The starting design was a nanobody set against RelE, the toxin of a bacterial toxin–antitoxin module.

Target sequence: MAWRVEYSAAALKTLRRLDPPIQRRITSFIETRVVDDPRHVGKAMRGDQRAWRYRVGNFRLICDIHDASRTVFVVRIGDRKEVYR

Starting nanobody: QVQLVESGGGLVQAGGSLRLSCAASGYLSPDGFMGWYRQAPGKERELVAGISKKEVIRYYADSVKGRFTISRDNAKNTVYLQMNSLKPEDTAVYYCAASDYFFTPDPYWGQGTQVTVSS

Predicted complex (target, then binder):
């Protein structure tokens, strides 16, 4: 059963600043890699099955996985070089 | 070029519901997005909800989460906004928008439909 993905306002603001090819790479990753099983790719954050991260090129998608509503909520999109992780 | 025609606006009491429709004609990229913006008098136009053409990716403004639901019918090339539990703060002109990318500062615009929520 397919999942939905929702962006936060913060994630959308970041995505808007990216060049269109990069935006498409991120959205394609979501639509082709995340929707069948969001935990099949990416990694749990702090051992938390809800908090999840994905890597797409130089960018990280910081997400919350909501099983009850089958929704992956993209909290933040950040450039890997800009984050303390 | 893309043409967008909105319908379904009107006057409703607080707590009520409305359903907006936007029929698109012309070509949109398979990677395109459609959505709804709104603009209250004296305020900037804000993105309210968006949906990808493949329907997987959605966006809702925080002020409407849980109350508004975006959907689309790709066979009719139409996007809908179901607005429940309406508040006076939702009063605005609602514009359908379409773009070839998930989010762009310069989408195609409809003419707008007025939604007025009385207390």
């Amino acid at each position: 059963m397919a999942w939905r993905v929702e962006y936060s306002a913060a994630a959308l603001k970041t995505l808007r600043r990216l060049d269109p090819p990069i935006q498409r790479r991120i959205t394609s990753f979501i639509e082709t890699r995340v929707v069948d099983d969001p935990r099949h790719v990416g990694k749990a954050m702090r051992g938390d099955q809800r908090a999840w991260r994905y890597r797409v090129g130089n960018f990280r998608l910081i997400c919350d996985i909501h099983d009850a509503s089958r929704t992956v909520f993209v909290v933040r999109i950040g450039d890997r070089k800009e984050v303390y992780r | 070029q893309v043409q967008l025609v909105e319908s379904g606006g009107g006057l409703v009491q607080a707590g009520g519901s409305l359903r907006l429709s936007c029929a698109a004609s012309g070509y949109l990229s398979p990677d395109g997005f459609m959505g709804w913006y709104r603009q209250a008098p004296g305020k900037e136009r804000e993105l309210v909800a968006g949906i990808s053409k493949k329907e997987v990716i959605r966006y809702y403004a925080d002020s409407v989460k849980g109350r508004f639901t975006i959907s689309r019918d790709n066979a009719k090339n139409t996007v809908y906004l179901q607005m429940n539990s309406l508040k006076p703060e939702d009063t605005a002109v609602y514009y359908c928008a379409a773009s070839d990318y998930f989010f762009t500062p310069d989408p195609y615009w409809g003419q707008g439909t007025q939604v007025t929520v009385s207390s």

Residues are numbered sequentially along each chain, without an antibody numbering scheme. All structures were modelled, and the effect of each change on binding was computed, not measured.

The nanobody's CDR2 ran alongside a target strand, its V56 and R58 forming backbone hydrogen bonds to target V5 and Y7. Binder I57 and Y59 reached toward neighbouring helices, while S52 and K54 made polar contacts with target E31. CDR3 laid aromatic side chains on the helical surface, and D31 in CDR1 formed a salt bridge with target R24. Each variant was compared with the parent sequence, the best design up to that point.

## R58T and F103W

Besides pairing with the strand, binder R58 lay against target R4, while F103 touched target R16. The variant ranked better and became the parent sequence. T58 kept the backbone bonds without putting two positive charges together, and W103 added a backbone hydrogen bond to target Q23, although binder Y101 lost its bond to target R24. Either mutation could have supplied the gain.

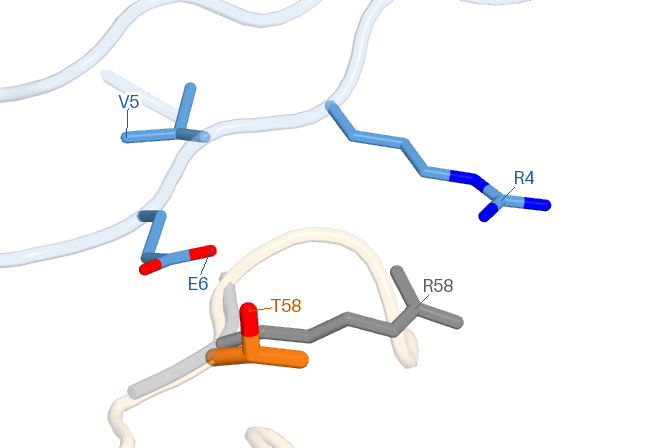
R58T beside target R4, V5 and E6, with the old side chain gray, the new one orange and target residues blue. Only one of the repeated predictions is pictured each time, with dashes for its possible hydrogen bonds; a bond that most other predictions lack is treated as absent in the text.

## D31F and D100E

Binder D31 by now only grazed target R24, and D100 had no lasting contact. The pair was predicted to be advantageous and was carried forward. Neither new residue engaged the target consistently, so contacts do not explain the improvement.

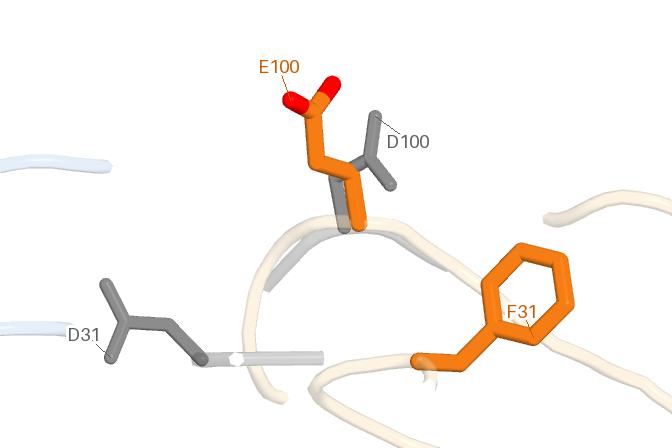
D31F and D100E, with the old binder overlaid on the new pose and no target residue near enough to draw.

## I57Y and W103E

Binder I57 nestled among target Y7, T27, I30 and E31, and W103 had settled against target Y7, L12 and L15. This variant came out far behind in the prediction and was dropped. It could not be placed reliably. Tyrosine may have crowded the first site, or glutamate's charge may have suited the nonpolar second site poorly.

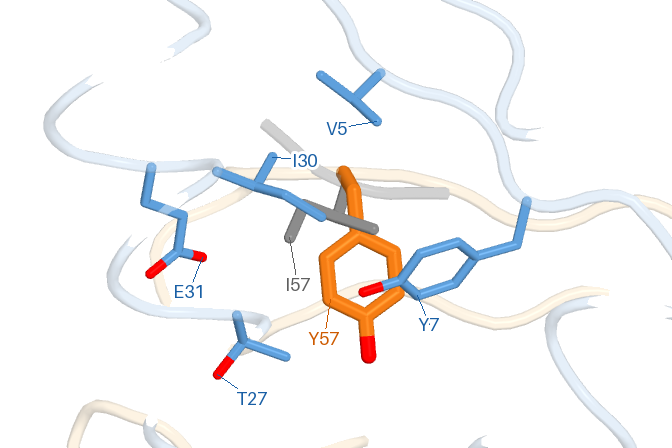
I57Y overlaid on the earlier pose, among target V5, Y7, T27, I30 and E31.

## T58I and Y101P

Binder T58 paired with target V5 and Y7, and Y101 rested on target P20 and R24. The variant ranked far worse and was set aside. With no dependable pose, the cause is uncertain, though proline may have restricted the shape of CDR3.

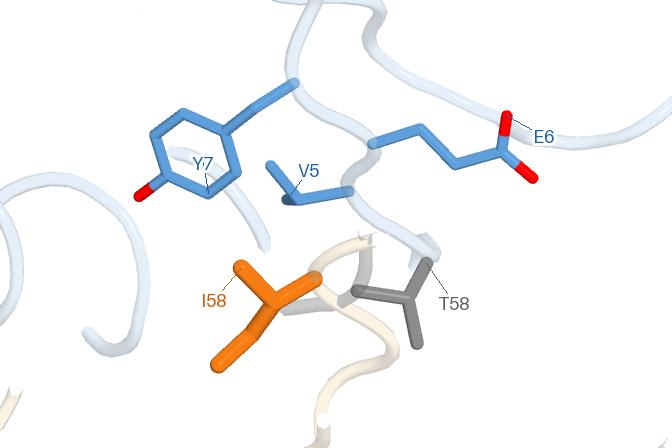
T58I beside target V5, E6 and Y7.

## P30D and W103F

Binder P30 had no regular target partner, whereas W103 covered target Y7, L12 and L15. Binding was predicted to be much weaker, so the parent sequence stayed. D30 also lacked contacts, and F103 touched target L12 and R16 instead. The smaller ring may have covered the nonpolar patch less well.

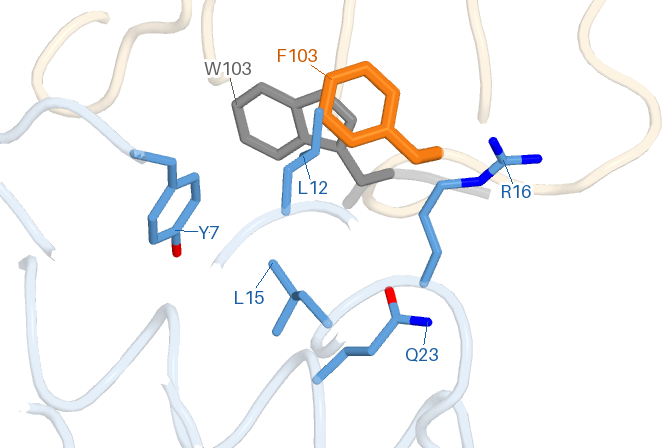
W103F near target Y7, L12, L15, R16 and Q23.

## Y101S, F102G and T104S

Binder Y101 lay on target P20 and R24, F102 met target Y7, L15 and T27, and T104 had no stable contact. The variant came out ahead in the prediction, and all three mutations were kept. S101 retained target P20, while G102 and S104 only brushed the surface. Elsewhere, binder F31 gained contact with target R24, V56 with target E31, and the W103 backbone hydrogen-bonded to target R16. A slimmer loop may have let its neighbours settle closer.

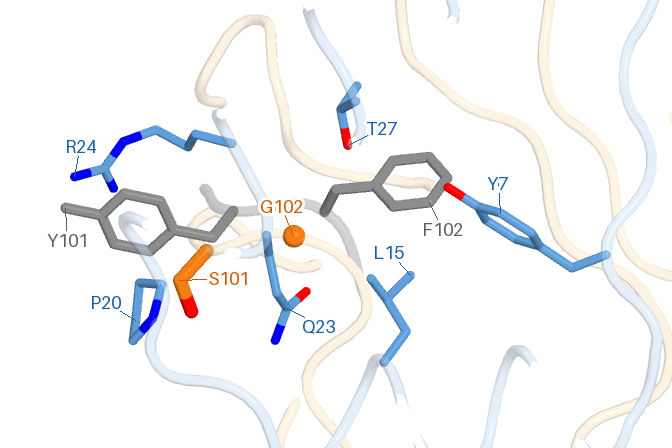
Y101S and F102G near target Y7, L15, P20, Q23, R24 and T27.

## S101F and P105G

Binder S101 touched target P20, and P105 touched target R16. The mutations were predicted to be tolerated, ranking about level, and were not kept. F101 only skimmed target R24, G105 scarcely reached target R16, and binder F31 lost target R24. These peripheral contacts apparently mattered little.

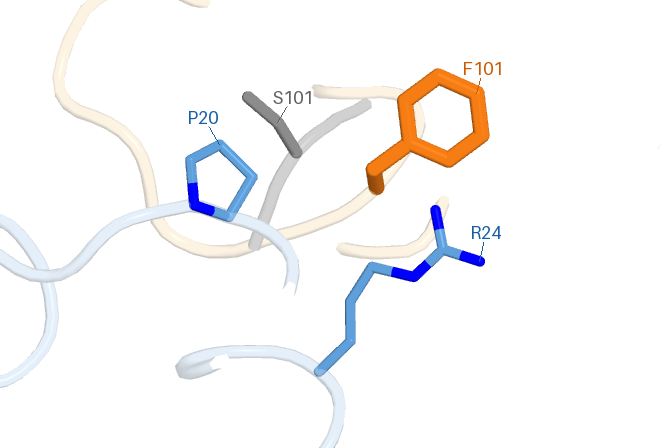
S101F near target P20 and R24.

## Y59L, S101D and G102N

Binder Y59 lay across target S8, A9 and L12, with S101 on target P20 and G102 just reaching target Q23. The combination was predicted to be severely damaging and was discarded. No reliable pose emerged. Leucine lacks tyrosine's broad, flat face, but the loop mutations could also have been responsible.

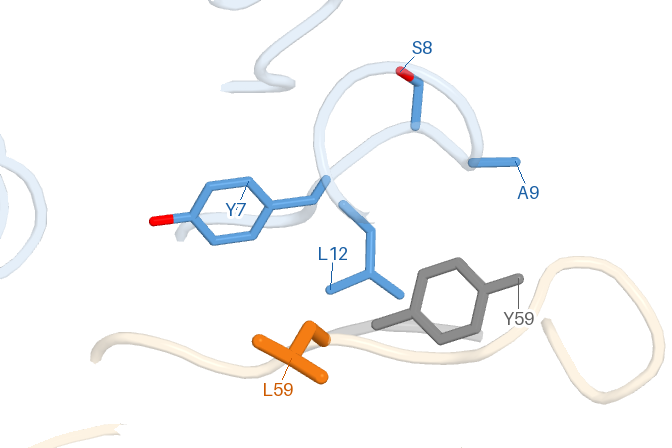
Y59L near target Y7, S8, A9 and L12.

## P30D and E55G

Neither binder P30 nor E55 touched the target consistently. Predicted to bind more tightly, this variant became the parent sequence. The new residues made no lasting contacts either, leaving the gain unexplained. Since P30D appeared here too, W103F looks the likelier cause of the earlier loss, although the background differed.

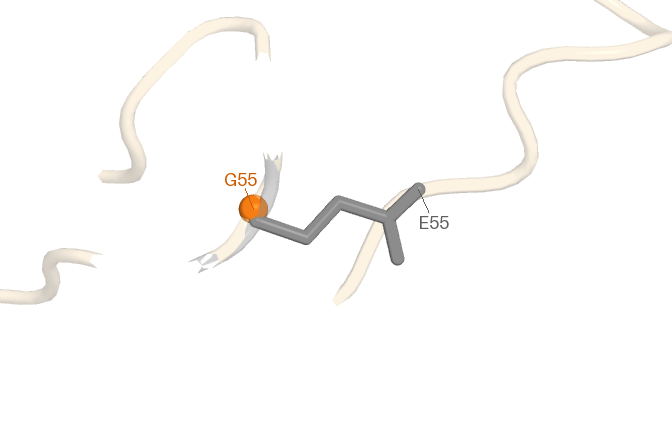
E55G, with no target residue near enough to draw.

## I57L and Y59R

Binder I57 sat among target V5, Y7, T27, I30 and E31, and Y59 covered target S8, A9 and L12. The variant ranked far worse and was not kept. Its placement was uncertain. Leucine branches differently from isoleucine and arginine brings charge to a largely nonpolar patch, so either could have spoiled the fit.

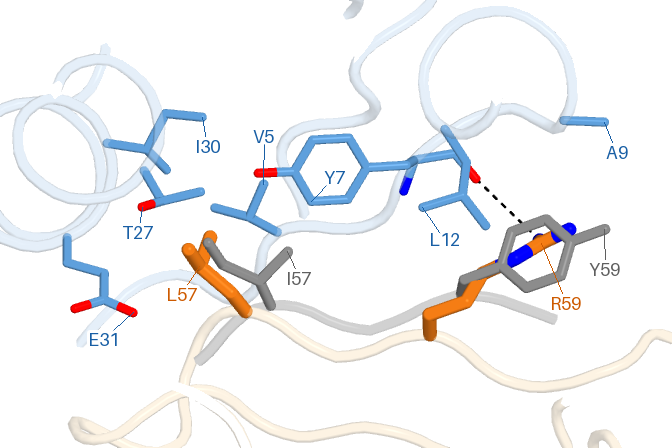
I57L and Y59R near target V5, Y7, A9, L12, T27, I30 and E31.

## F31L, I57G and T58N

Binder F31 leaned on target R24 and T27, I57 filled its site between strand and helix, and T58 paired with the strand. The prediction put this variant far behind, and it was dropped. N58 kept the backbone bonds, but G57 hardly reached the target, L31 lost steady contact, and binder K54 no longer rested on target E31. Strand pairing alone seemed insufficient, with the missing isoleucine side chain a likely cost.

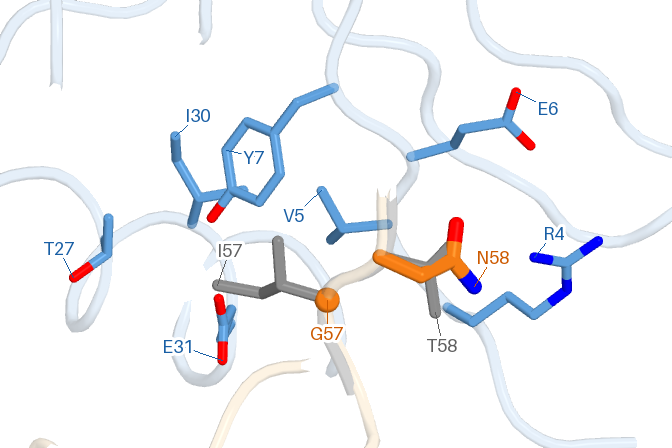
I57G and T58N near target V5, Y7, T27, I30 and E31.

## G102V and S104I

Binder G102 and S104 only grazed target Q23 and R16, respectively. The variant ranked about the same, leaving the parent sequence in place. V102 met target L15, Q23 and T27, while I104 brushed target P20 and Q23. There was apparently room for these larger side chains, but no net benefit.

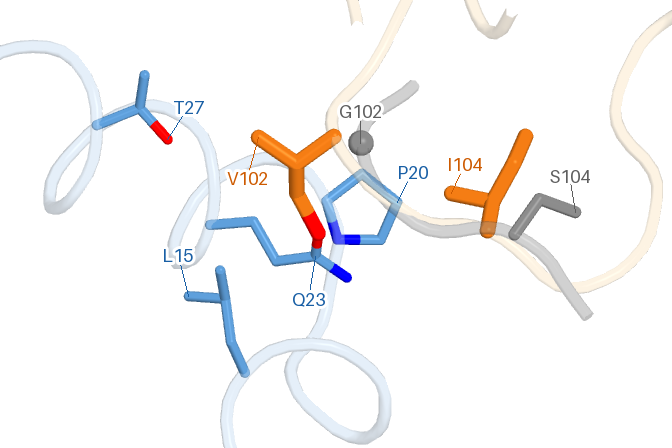
G102V and S104I near target L15, P20, Q23 and T27.

## I57L and Y59D

Binder I57 bridged the target's strand and helix, and Y59 lay over target S8, A9 and L12. The pair was predicted to be very damaging and was rejected. No trustworthy pose was found. Aspartate would cover the patch poorly, but I57L again confounded the comparison.

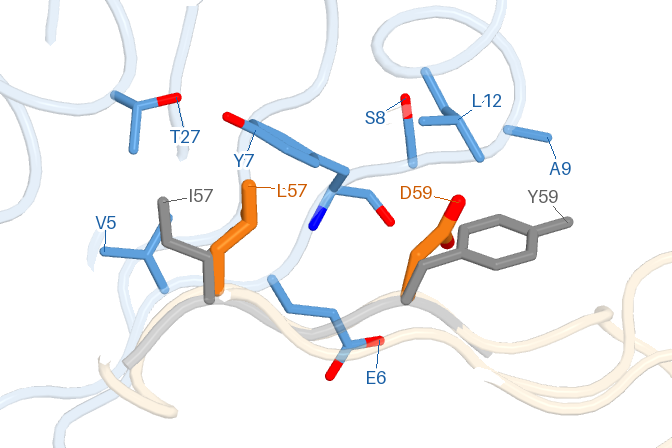
I57L and Y59D overlaid on the earlier pose, near target V5, Y7, A9, L12 and T27.

## F31A and V56Q

Binder F31 contacted target R24 and T27, while V56 bonded to the backbone of target V5 and touched target V35. Predicted binding was essentially unchanged, and the parent sequence was retained. Q56 preserved both interactions, whereas A31 had no lasting contact. The ring at position 31 therefore seemed dispensable.

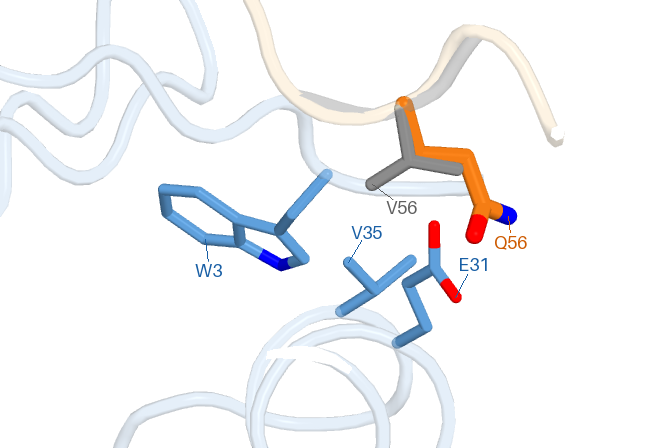
V56Q near target W3, E31 and V35.

## Y59R and S104G

Binder Y59 covered target S8, A9 and L12, and S104 made only glancing contact with target R16. The variant was predicted to bind far more weakly and was discarded. It had no dependable pose. Because position 104 had accepted other residues, losing the tyrosine is the likelier cause, though glycine may have loosened the loop.

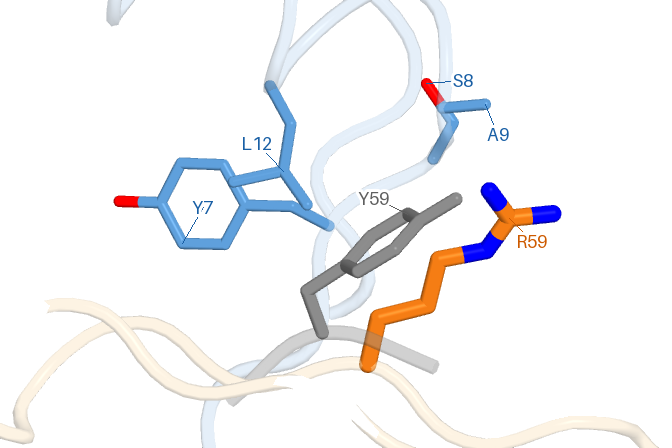
Y59R near target Y7, S8, A9 and L12.

## S52P and T58P

Binder S52 hydrogen-bonded to target E31, and T58 to the backbone of target V5 and Y7. This variant ranked far worse and was dropped. It could not be positioned with confidence. Proline has neither serine's hydroxyl nor the backbone NH needed for strand pairing, so both interactions were probably compromised.

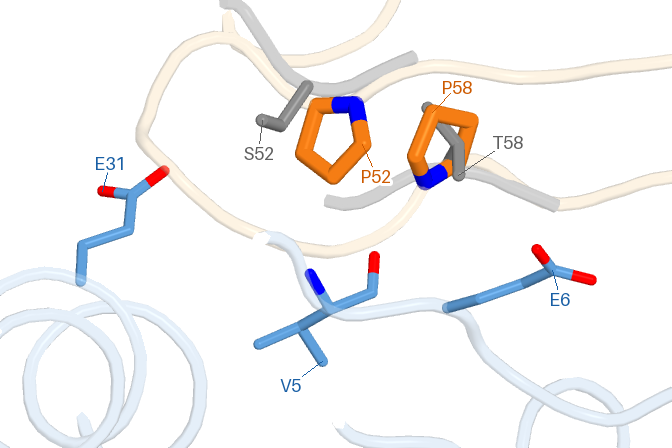
T58P and S52P overlaid on the earlier pose, near target V5, E6 and E31.

## F31W, Y59A and W103V

Binder F31 touched target R24 and T27, Y59 covered target S8, A9 and L12, and W103 lay on target L12 and L15 with a backbone bond to target Q23. The variant came out far behind in the prediction and was not adopted. W31 kept its partners, but A59 only skimmed the surface. V103 retained the backbone bond while trading target L15 for R16, and binder Y37 lost a hydrogen bond to target R16. Removing both aromatic rings around target L12 probably left too little nonpolar contact.

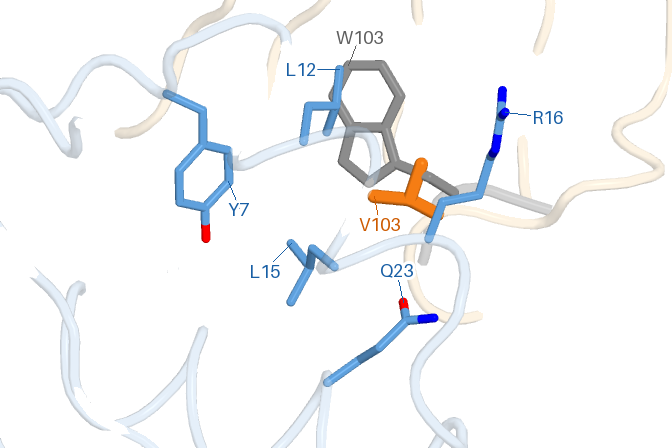
W103V near target Y7, L12, L15, R16 and Q23.

## V56K and Y59L

Binder V56 paired with target V5 and touched target V35, while Y59 rested on target S8, A9 and L12. The mutations were predicted to be strongly damaging and were not kept. No reliable pose resulted. Glutamine had been tolerated at 56, which points toward Y59L, although lysine's charge could also have hurt.

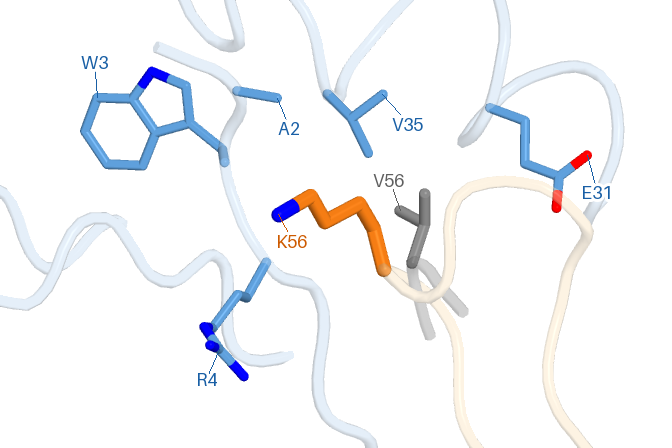
V56K near target A2, W3, R4, E31 and V35.

## S52A and Y59K

Binder S52 hydrogen-bonded to target E31, and Y59 lay on target S8, A9 and L12. Much weaker binding was predicted, and the parent sequence stood. The variant had no convincing placement. It removed both a hydroxyl and an aromatic face, and their effects cannot be separated.

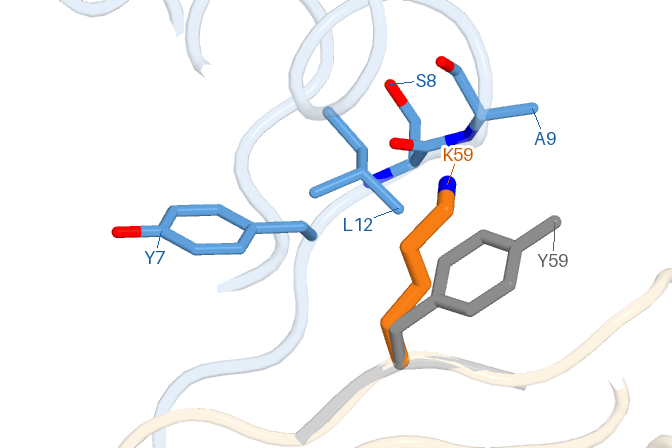
Y59K overlaid on the earlier pose, near target Y7, S8, A9 and L12.

## The final design

The best design carried P30D, D31F, E55G, R58T, D100E, Y101S, F102G, F103W and T104S. It ranked far better than the start, with a confidently predicted interface.

Final nanobody: QVQLVESGGGLVQAGGSLRLSCAASGYLSDFGFMGWYRQAPGKERELVAGISKKGVITYYADSVKGRFTISRDNAKNTVYLQMNSLKPEDTAVYYCAASESGWSPDPYWGQGTQVTVSS

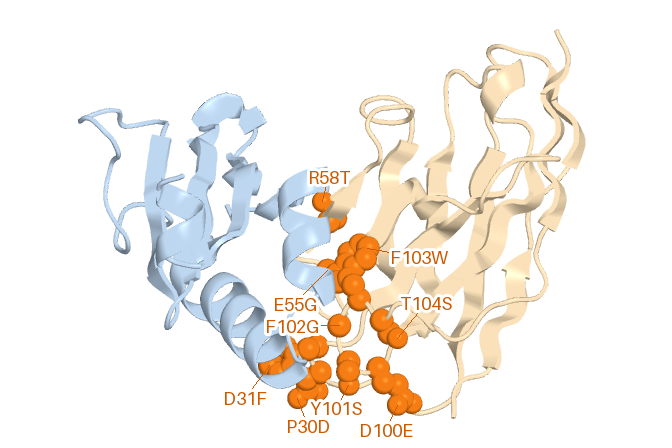
The final complex, with the target pale blue, the binder pale orange and side chains that differ from the start as orange spheres.

## What this target wants

The predictions favor a CDR2 that pairs with target V5 and Y7 through the backbone of binder positions 56 and 58. Threonine suited 58, where arginine had faced a like charge. Around that pairing, they favor isoleucine at 57 between strand and helix, tyrosine at 59 over target S8, A9 and L12, and tryptophan at 103 on target L12 and L15. Every variant altering I57, Y59 or W103 ranked far worse, though always alongside other mutations.

Polar contacts completed the modelled interface: binder S52 with target E31, and framework residues Y37 and K65 with target R16 and E6, respectively. Small residues sufficed at binder positions 101, 102 and 104, and position 31 did not appear to need a ring. The predictions argue against proline in the pairing strand, losing the hydroxyl at 52, and shrinking or charging the side chains at 57, 59 and 103.